Client: Which surface of this predicted transcriptional regulator from Paraburkholderia does my 66-residue minibinder cover?

Target: MTTVTICVESRDAMKAKFVAAMKGEAQGQFITFQSTSDLFRTMTPLRWELIAAMTGAGAMSIRELARRLDREQEQVHEDVRALLNVGVLDHAENEAVVFPYDVVHVDFTIEPKHVEEYRHR

Starting binder: MKYTIILRSKDDPDFSRIIYAPPDLSEEELEEYKSLLKNAKVPAKLKIINLDDGDVVILDYDPDDN

Predicted structure:
């Protein structure tokens, strides 16, 4: 059983995570975004439904996915293409696509905003 | 913008698989991640997806082969 965590992390935290993984420290499986805005821009409500249908389901064609979602194939193809481009989905054999995880865990925190400087460095 | 980067270390999906898709990963930042790969202490694979044209580059590194 494989669990992927969808989360939000800063650029510095991401570099640290990559460094740790390359040193041989197990990090687990992550799909990370720089901000909640980026996360929800990528993961629209319909794309969440698409991911839910593919979770634990193995590889399938876009036609089969559209059938399961009861959506027009062209609209599903556009969502699949967007998710392939950001790496959320993978290509599989015979032009199929896969979300290769059994469980999705979503974990992010919104903290109070500090006073920000408006000047660019 | 431009790139998604995906790291796998030790060909074991339970060990580390990290997908990072910032909207503005520059070419300079991408080169920093490529440089990190060259210092890996375990076998690692970096997959780079160009968001503008969908081009995919896979870089494999094995410290025992260097």
């Amino acid at each position: 059983m494989t669990t992927v965590t969808i989360c939000v992390e800063s650029r510095d935290a991401m570099k640290a995570k990559f460094v740790a993984a390359m040193k041989g420290e197990a990090q687990g499986q992550f799909i990370t975004f720089q901000s909640t805005s980026d996360l929800f821009r990528t993961m629209t409500p319909l794309r969440w439904e698409l991911i839910a249908a593919m979770t634990g389901a193995g590889a399938m064609s876009i036609r089969e996915l559209a059938r399961r979602l009861d959506r027009e194939q062209e609209q599903v193809h556009e969502d699949v293409r967007a998710l392939l481009n950001v790496g959320v989905l993978d290509h599989a054999e015979n032009e199929a696509v896969v979300f290769p995880y059994d469980v999705v865990h979503v974990d992010f925190t919104i903290e109070p905003k500090h006073v920000e400087e408006y000047r660019h460095r | 913008m431009k790139y998604t980067i995906i790291l796998r270390s030790k060909d074991d999906p339970d060990f580390s698989r990290i997908i990072y898709a910032p909207p503005d990963l520059s070419e300079e930042e991408l080169e920093e991640y490529k440089s990190l790969l060259k210092n890996a202490k375990v076998p690692a694979k970096l997959k780079i997806i160009n968001l503008d044209d969908g081009d995919v580059v896979i870089l494999d590194y094995d410290p025992d082969d260097n």

Consultant: It covers a target strand around Phe30 and Thr32, which pairs with the binder's second strand, and a target helix bearing Met14, Phe18 and Met22. All structures and outcomes here are computed, not measured. Edits are made to the incumbent, the best binder so far, and kept only if they improve it.

Client: Binder loop residues Ala40 and Val42 touch target Met22, and Leu51 touches target Asn85. Do Ala40→Tyr, Val42→Ile and Leu51→Gln strengthen the hold?

Consultant: No, predicted binding gets weaker. Ile42 keeps target Gly24 but loses Met22, while Gln51 hydrogen-bonds to Asn85. These mixed changes don't identify a cause.

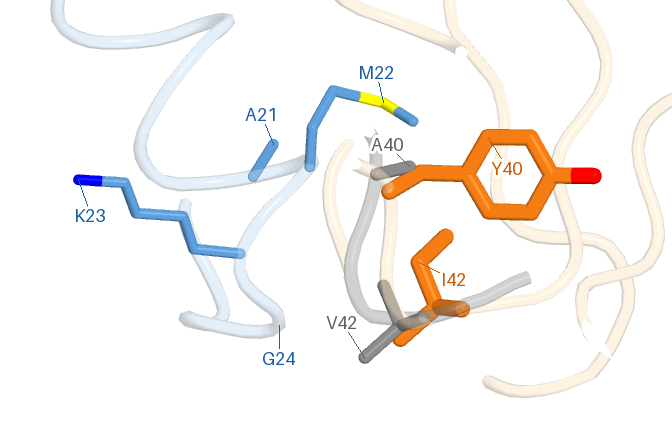
Val42→Ile and Ala40→Tyr, with old side chains gray, new ones orange and target residues, including Met22 and Gly24, blue. Here and below, any dashes link polar atoms that lie close in one sampled model; the description keeps to bonds found in a majority of the models.

Client: Ala21, on the second strand, pairs backbones with target Thr32. Say whether Ala21→Ile raises binding.

Consultant: It does in the prediction, and the edit is kept. Ile21 preserves the pairing and reaches target Phe33 and Val86, probably filling hydrophobic space that alanine leaves empty.

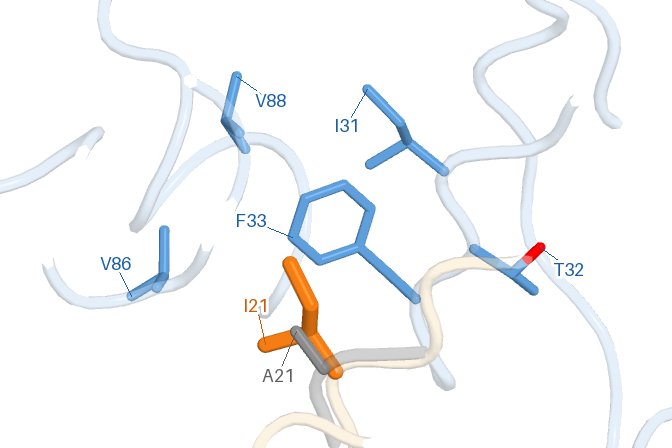
Ala21→Ile beside target Thr32, Phe33 and Val86.

Client: Along that strand, Ser16 bonds to target Gln27, Ile19 touches target Ile31, and Tyr20 meets target Met14, Phe18, Thr32 and Gln34. Does a variant with Ser16→Phe, Ile19→Tyr and Tyr20→Met retain, exceed or fall short of the incumbent's binding?

Consultant: It is predicted to fall short. Phe16 and Met20 lack their predecessors' hydrogen bonds, and Tyr19 reaches target Gly87 while Ile21 loses target Val86. Any of these could contribute.

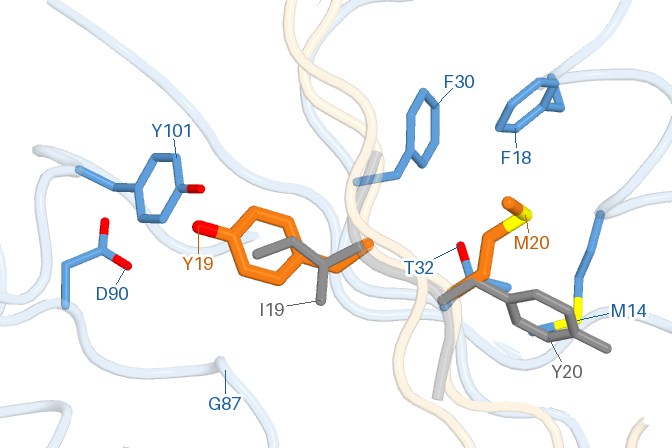
Ile19→Tyr and Tyr20→Met with target Met14, Phe18 and Gly87.

Client: Ile19 and Ile21 rest against target Ile31 and Phe33, and helix residue Leu36 against target Val19 and Met22. Do Ile19→Phe, Ile21→Tyr and Leu36→Val strengthen binding?

Consultant: No, modelled binding gets far weaker. Both rings contact target Ile31 and Val36 keeps leucine's partners, but Tyr20 loses target Phe18 and Thr32. The added bulk may unsettle the strand.

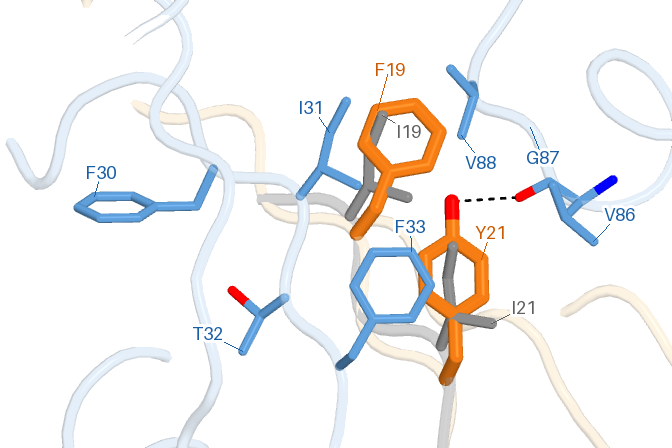
Ile21→Tyr and Ile19→Phe near target Ile31, Phe33 and Val86.

Client: Ser16 hydrogen-bonds to target Gln27's backbone. Say whether Ser16→Thr raises binding.

Consultant: It doesn't; predicted binding is flat, so serine stays. Threonine makes the same bond, and its extra methyl apparently adds little.

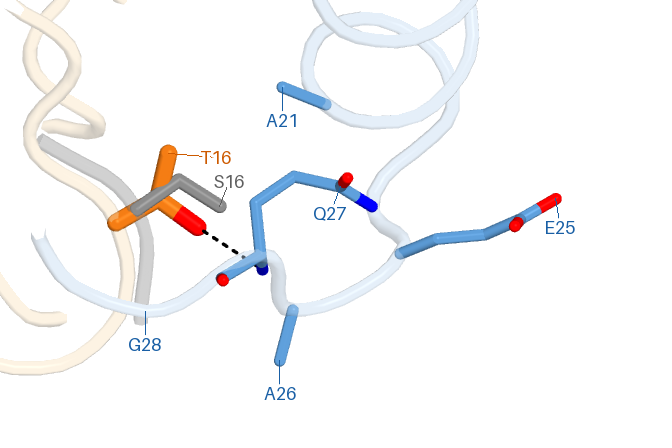
Ser16→Thr beside target Ala26 and Gln27.

Client: Arg17 pairs with target Gly28 and Phe30 and salt-bridges target Asp90. Tyr20 covers target Met14, while loop residue Leu25 grazes target Arg11. How do Arg17→Phe, Tyr20→Leu and Leu25→Phe compare with the incumbent?

Consultant: Their computed binding falls short. Phe17 gives up the pairing and salt bridge to face target Phe18, and Leu20 takes contacts previously made by Ile21, suggesting that the strand slips out of register.

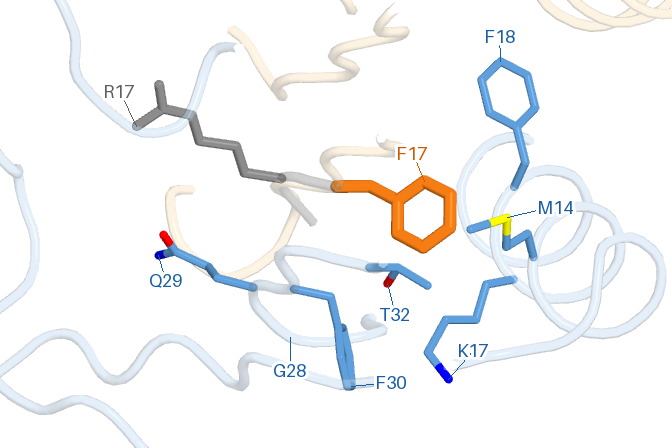
Arg17→Phe among target Lys17, Phe18 and Phe30.

Client: Arg17 also bonds to target Tyr101, Ile21 touches target Phe33, and loop residue Pro23 meets target Gln34 and Asp38. Do Arg17→Trp, Ile21→Trp and Pro23→Arg tighten the hold?

Consultant: No, binding is expected to weaken. Trp17 lies against target Gln27, Trp21 turns toward target Met14, and Arg23 makes little contact. Both tryptophans lose backbone pairing, a plausible cause.

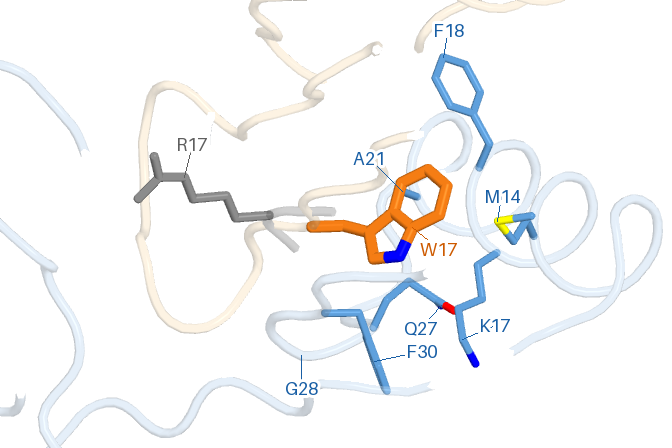
Arg17→Trp with target Gln27, Gly28 and Phe30.

Client: Ser16, Ile19 and Leu36 contact target Gln27, Ile31 and Met22, respectively. Say whether Ser16→Thr, Ile19→Leu and Leu36→Met raise binding.

Consultant: They don't; modelled binding is level. Leu19 adds target Gly87 and Met36 adds target Lys15, but these conservative replacements seem to do much the same job.

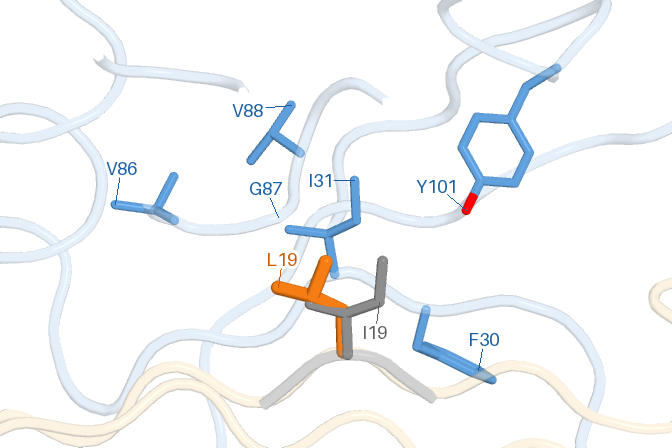
Ile19→Leu near target Ile31 and Gly87.

Client: First-strand Leu7 touches target Phe18 and Met22, Ile21 target Phe33, and Pro23 target Asp38. Do Leu7→Phe, Ile21→Arg and Pro23→Asn match, exceed or trail the incumbent?

Consultant: They trail it in predicted binding. Phe7 adds target Ala21, while Asn23 bonds to target Gln34 but leaves Asp38. Arg21 brings a charge beside hydrophobic target Phe33 and Val86, which may be costly.

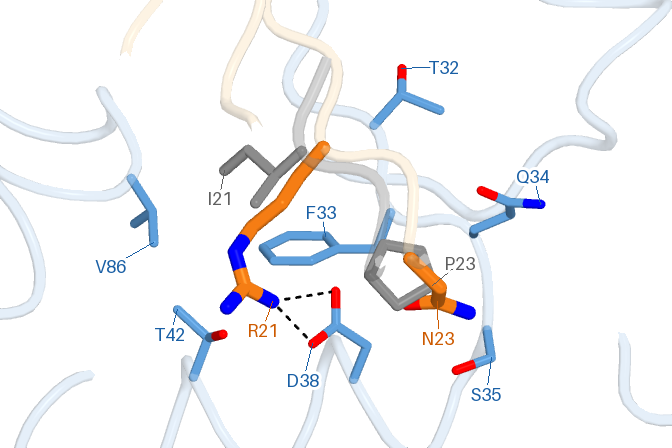
Ile21→Arg and Pro23→Asn with target Phe33, Gln34 and Asp38.

Client: Loop residue Phe15 lies along target Gly24 to Ala26, Arg17 bridges to target Asp90, and strand residue Pro22 skims target Gln34. Do Phe15→Lys, Arg17→Lys and Pro22→Phe strengthen binding?

Consultant: Yes, predicted binding strengthens, and all three carry forward. Binder Lys15 hydrogen-bonds to target Gly24's backbone, binder Lys17 preserves the salt bridge, and Phe22 covers target Arg11 and Met14. The new bond and packing may both help, though neither is isolated.

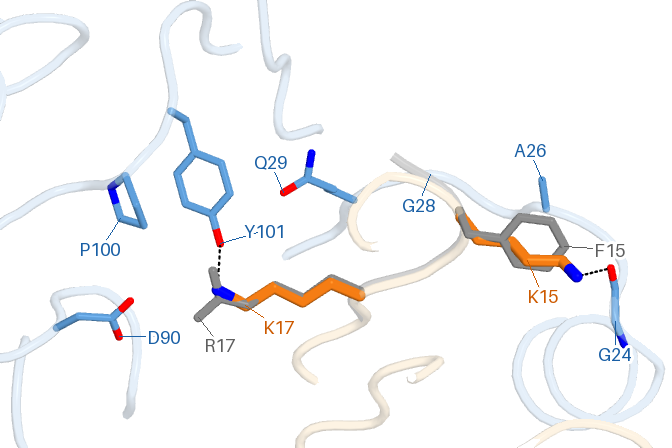
Arg17→Lys and Phe15→Lys with target Gly24, Asp90 and Tyr101.

Client: Val42 touches target Gly24, third-strand Ala44 touches target Met22, and loop residue Asp64 has no lasting partner on the target. Say whether Val42→Asp, Ala44→His and Asp64→Ala raise binding.

Consultant: They do, as modelled, making this the incumbent. His44 still meets Met22, Asp42 hardly reaches the target, and Ala64 stays clear. The contacts don't explain the gain.

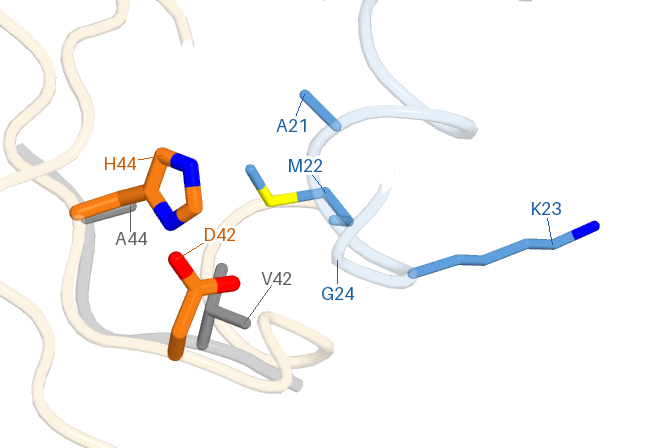
Val42→Asp and Ala44→His near target Met22 and Gly24.

Client: Ile21 touches target Phe33. In the binder's helix, Glu32 salt-bridges target Lys15 and Leu37 brushes target Met22. Where do Ile21→Thr, Glu32→Asp and Leu37→Phe stand against the incumbent?

Consultant: Far short in predicted binding. Phe37 settles against Met22, but the shorter Asp32 loses the salt bridge and Thr21 offers Phe33 less hydrophobic surface. Either loss could matter.

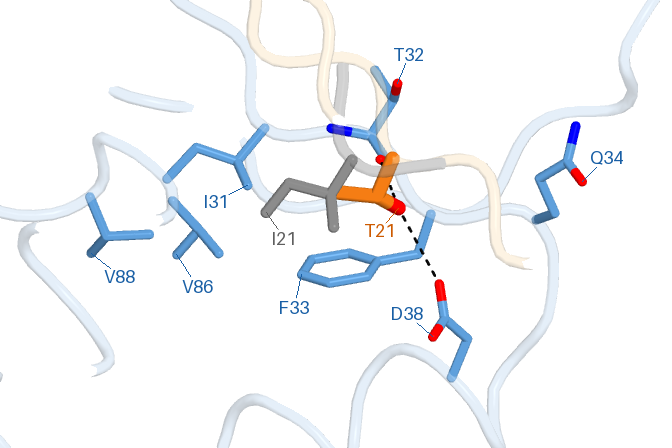
Ile21→Thr beside target Thr32 and Phe33.

Client: Strand residue Ile18 touches target Lys17 and Gln27, Tyr20 bonds to target Met14 and Phe18, and helical Tyr33 also touches Phe18. Do Ile18→Tyr, Tyr20→Trp and Tyr33→Ser strengthen the hold?

Consultant: No, computed binding gets much weaker. The binder shifts, with Tyr18 and Trp20 meeting target Ala21, and Ile21 pairing with target Phe30. The larger rings probably don't fit the original arrangement.

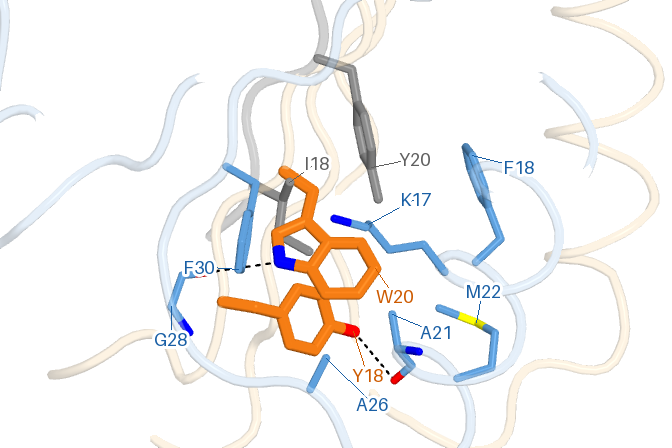
Tyr20→Trp and Ile18→Tyr near target Ala21 and Phe30, with the old binder laid onto the new pose.

Client: Binder Ser16, Lys17 and Tyr20 engage target Gln27, Asp90 and Met14, respectively. Say whether Ser16→Thr, Lys17→Arg and Tyr20→Gln raise binding.

Consultant: They don't; expected binding is about the same. Thr16 and Arg17 keep those partners. Gln20 loses target Phe18 and Thr32 but still hydrogen-bonds to Met14's backbone, so the ring seems dispensable here.

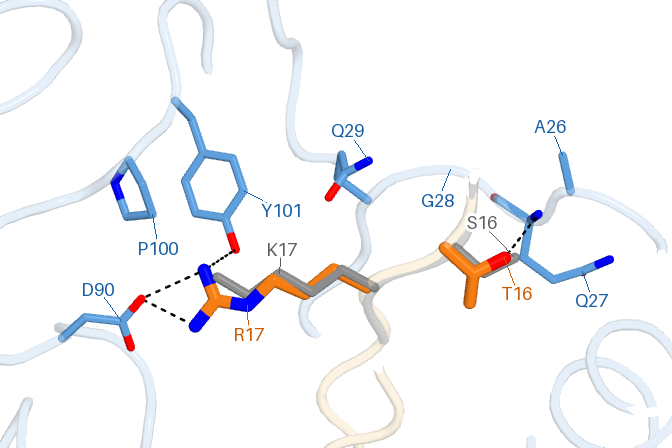
Lys17→Arg and Ser16→Thr with target Gln27, Asp90 and Tyr101.

Client: Pro23 touches target Asp38, helical Asn39 grazes target Met22, and loop residue Lys41 bonds to that methionine's backbone. Do Pro23→Glu, Asn39→Lys and Lys41→Val retain, exceed or fall short of the incumbent's binding?

Consultant: They fall far short in the prediction. Glu23 puts a negative charge near Asp38, Val41 loses the backbone bond, and Lys39 finds no steady partner. Repulsion and the missing bond are both plausible causes.

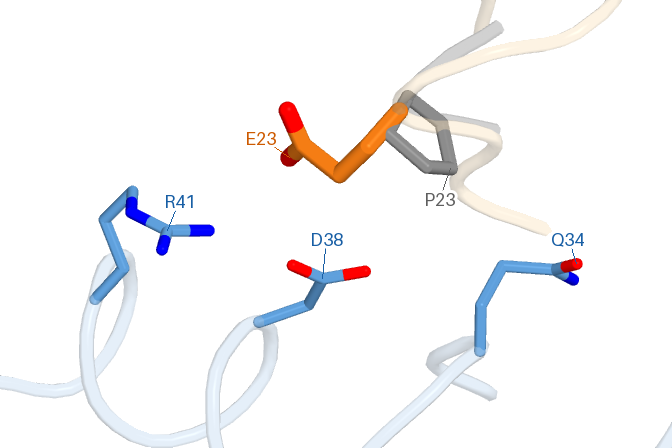
Pro23→Glu near target Gln34, Asp38 and Arg41.

Client: Tyr20 and third-strand Leu46 touch target Phe18, while Phe22 covers target Arg11 and Met14. Do Tyr20→Glu, Phe22→His and Leu46→Gly strengthen binding?

Consultant: No, predicted binding drops sharply. Glu20 lacks tyrosine's hydrogen bonds, both it and Gly46 lose Phe18, and His22 loses Arg11. This trial likely strips too much cover from the target helix.

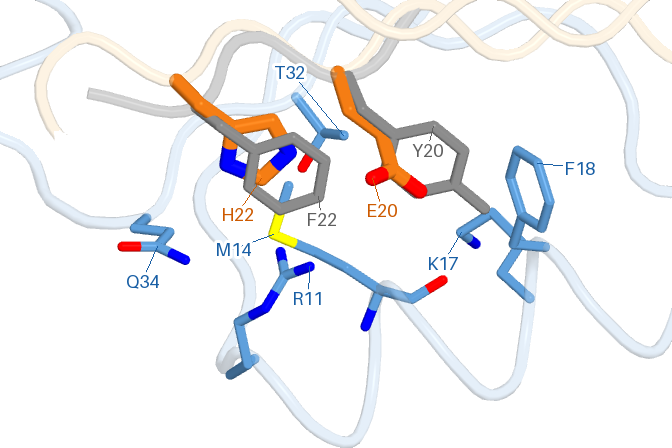
Tyr20→Glu and Phe22→His with target Arg11, Met14 and Phe18.

Client: Loop residue Asp14 only skims target Thr2, Gly28 and Gln29. How does Asp14→Glu compare with the incumbent?

Consultant: It retains about the same modelled binding, so aspartate stays. Glu14 merely brushes Thr2, probably too peripheral to matter.

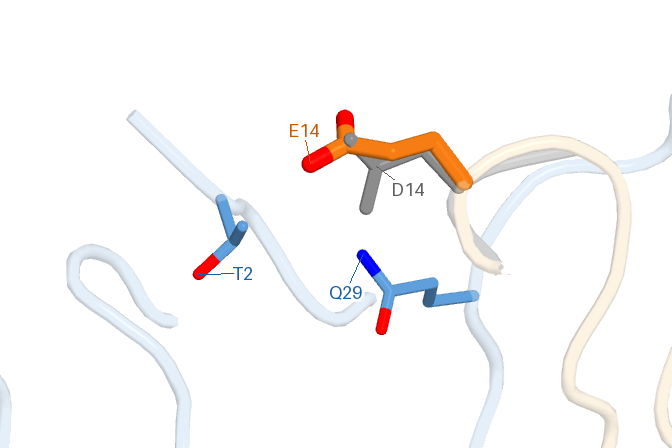
Asp14→Glu near target Thr2 and Gln29.

Client: Which design is best overall?

Consultant: The one carrying Phe15→Lys, Arg17→Lys, Ala21→Ile, Pro22→Phe, Val42→Asp, Ala44→His and Asp64→Ala. It is predicted to bind far better than the start, with a confidently modelled interface.

Final binder: MKYTIILRSKDDPDKSKIIYIFPDLSEEELEEYKSLLKNAKDPHKLKIINLDDGDVVILDYDPADN

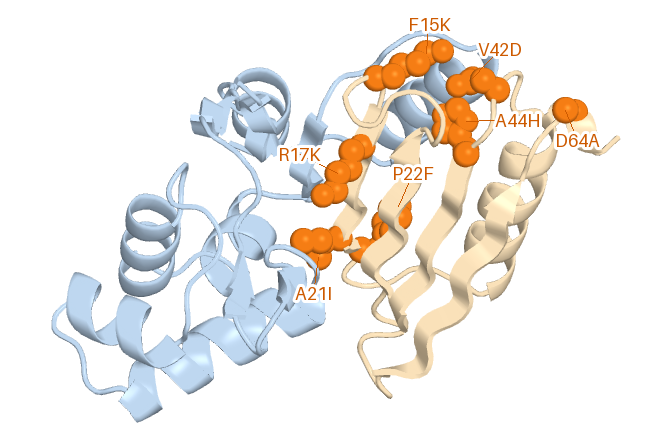
The final complex, target pale blue and binder pale orange, with side chains that differ from the start as orange spheres.

Client: What does this target want from a binder?

Consultant: The predictions favor a strand whose positions 17, 19 and 21 pair with target Gly28, Phe30 and Thr32. They favor lysine or arginine at 17 for target Asp90, isoleucine or leucine at 19, and isoleucine at 21 against target Phe33, the only gain traced to a single edit.

Facing the target helix, they favor tyrosine at 20, with glutamine apparently tolerated, phenylalanine at 22, and hydrophobic cover for target Phe18 and Met22. They also favor keeping Glu32's salt bridge and Lys41's backbone bond. Judging from combined edits, they disfavor aromatics at 17, 19 or 21, polar or charged residues at 21, larger rings at 18 and 20, and an acid at 23 beside target Asp38.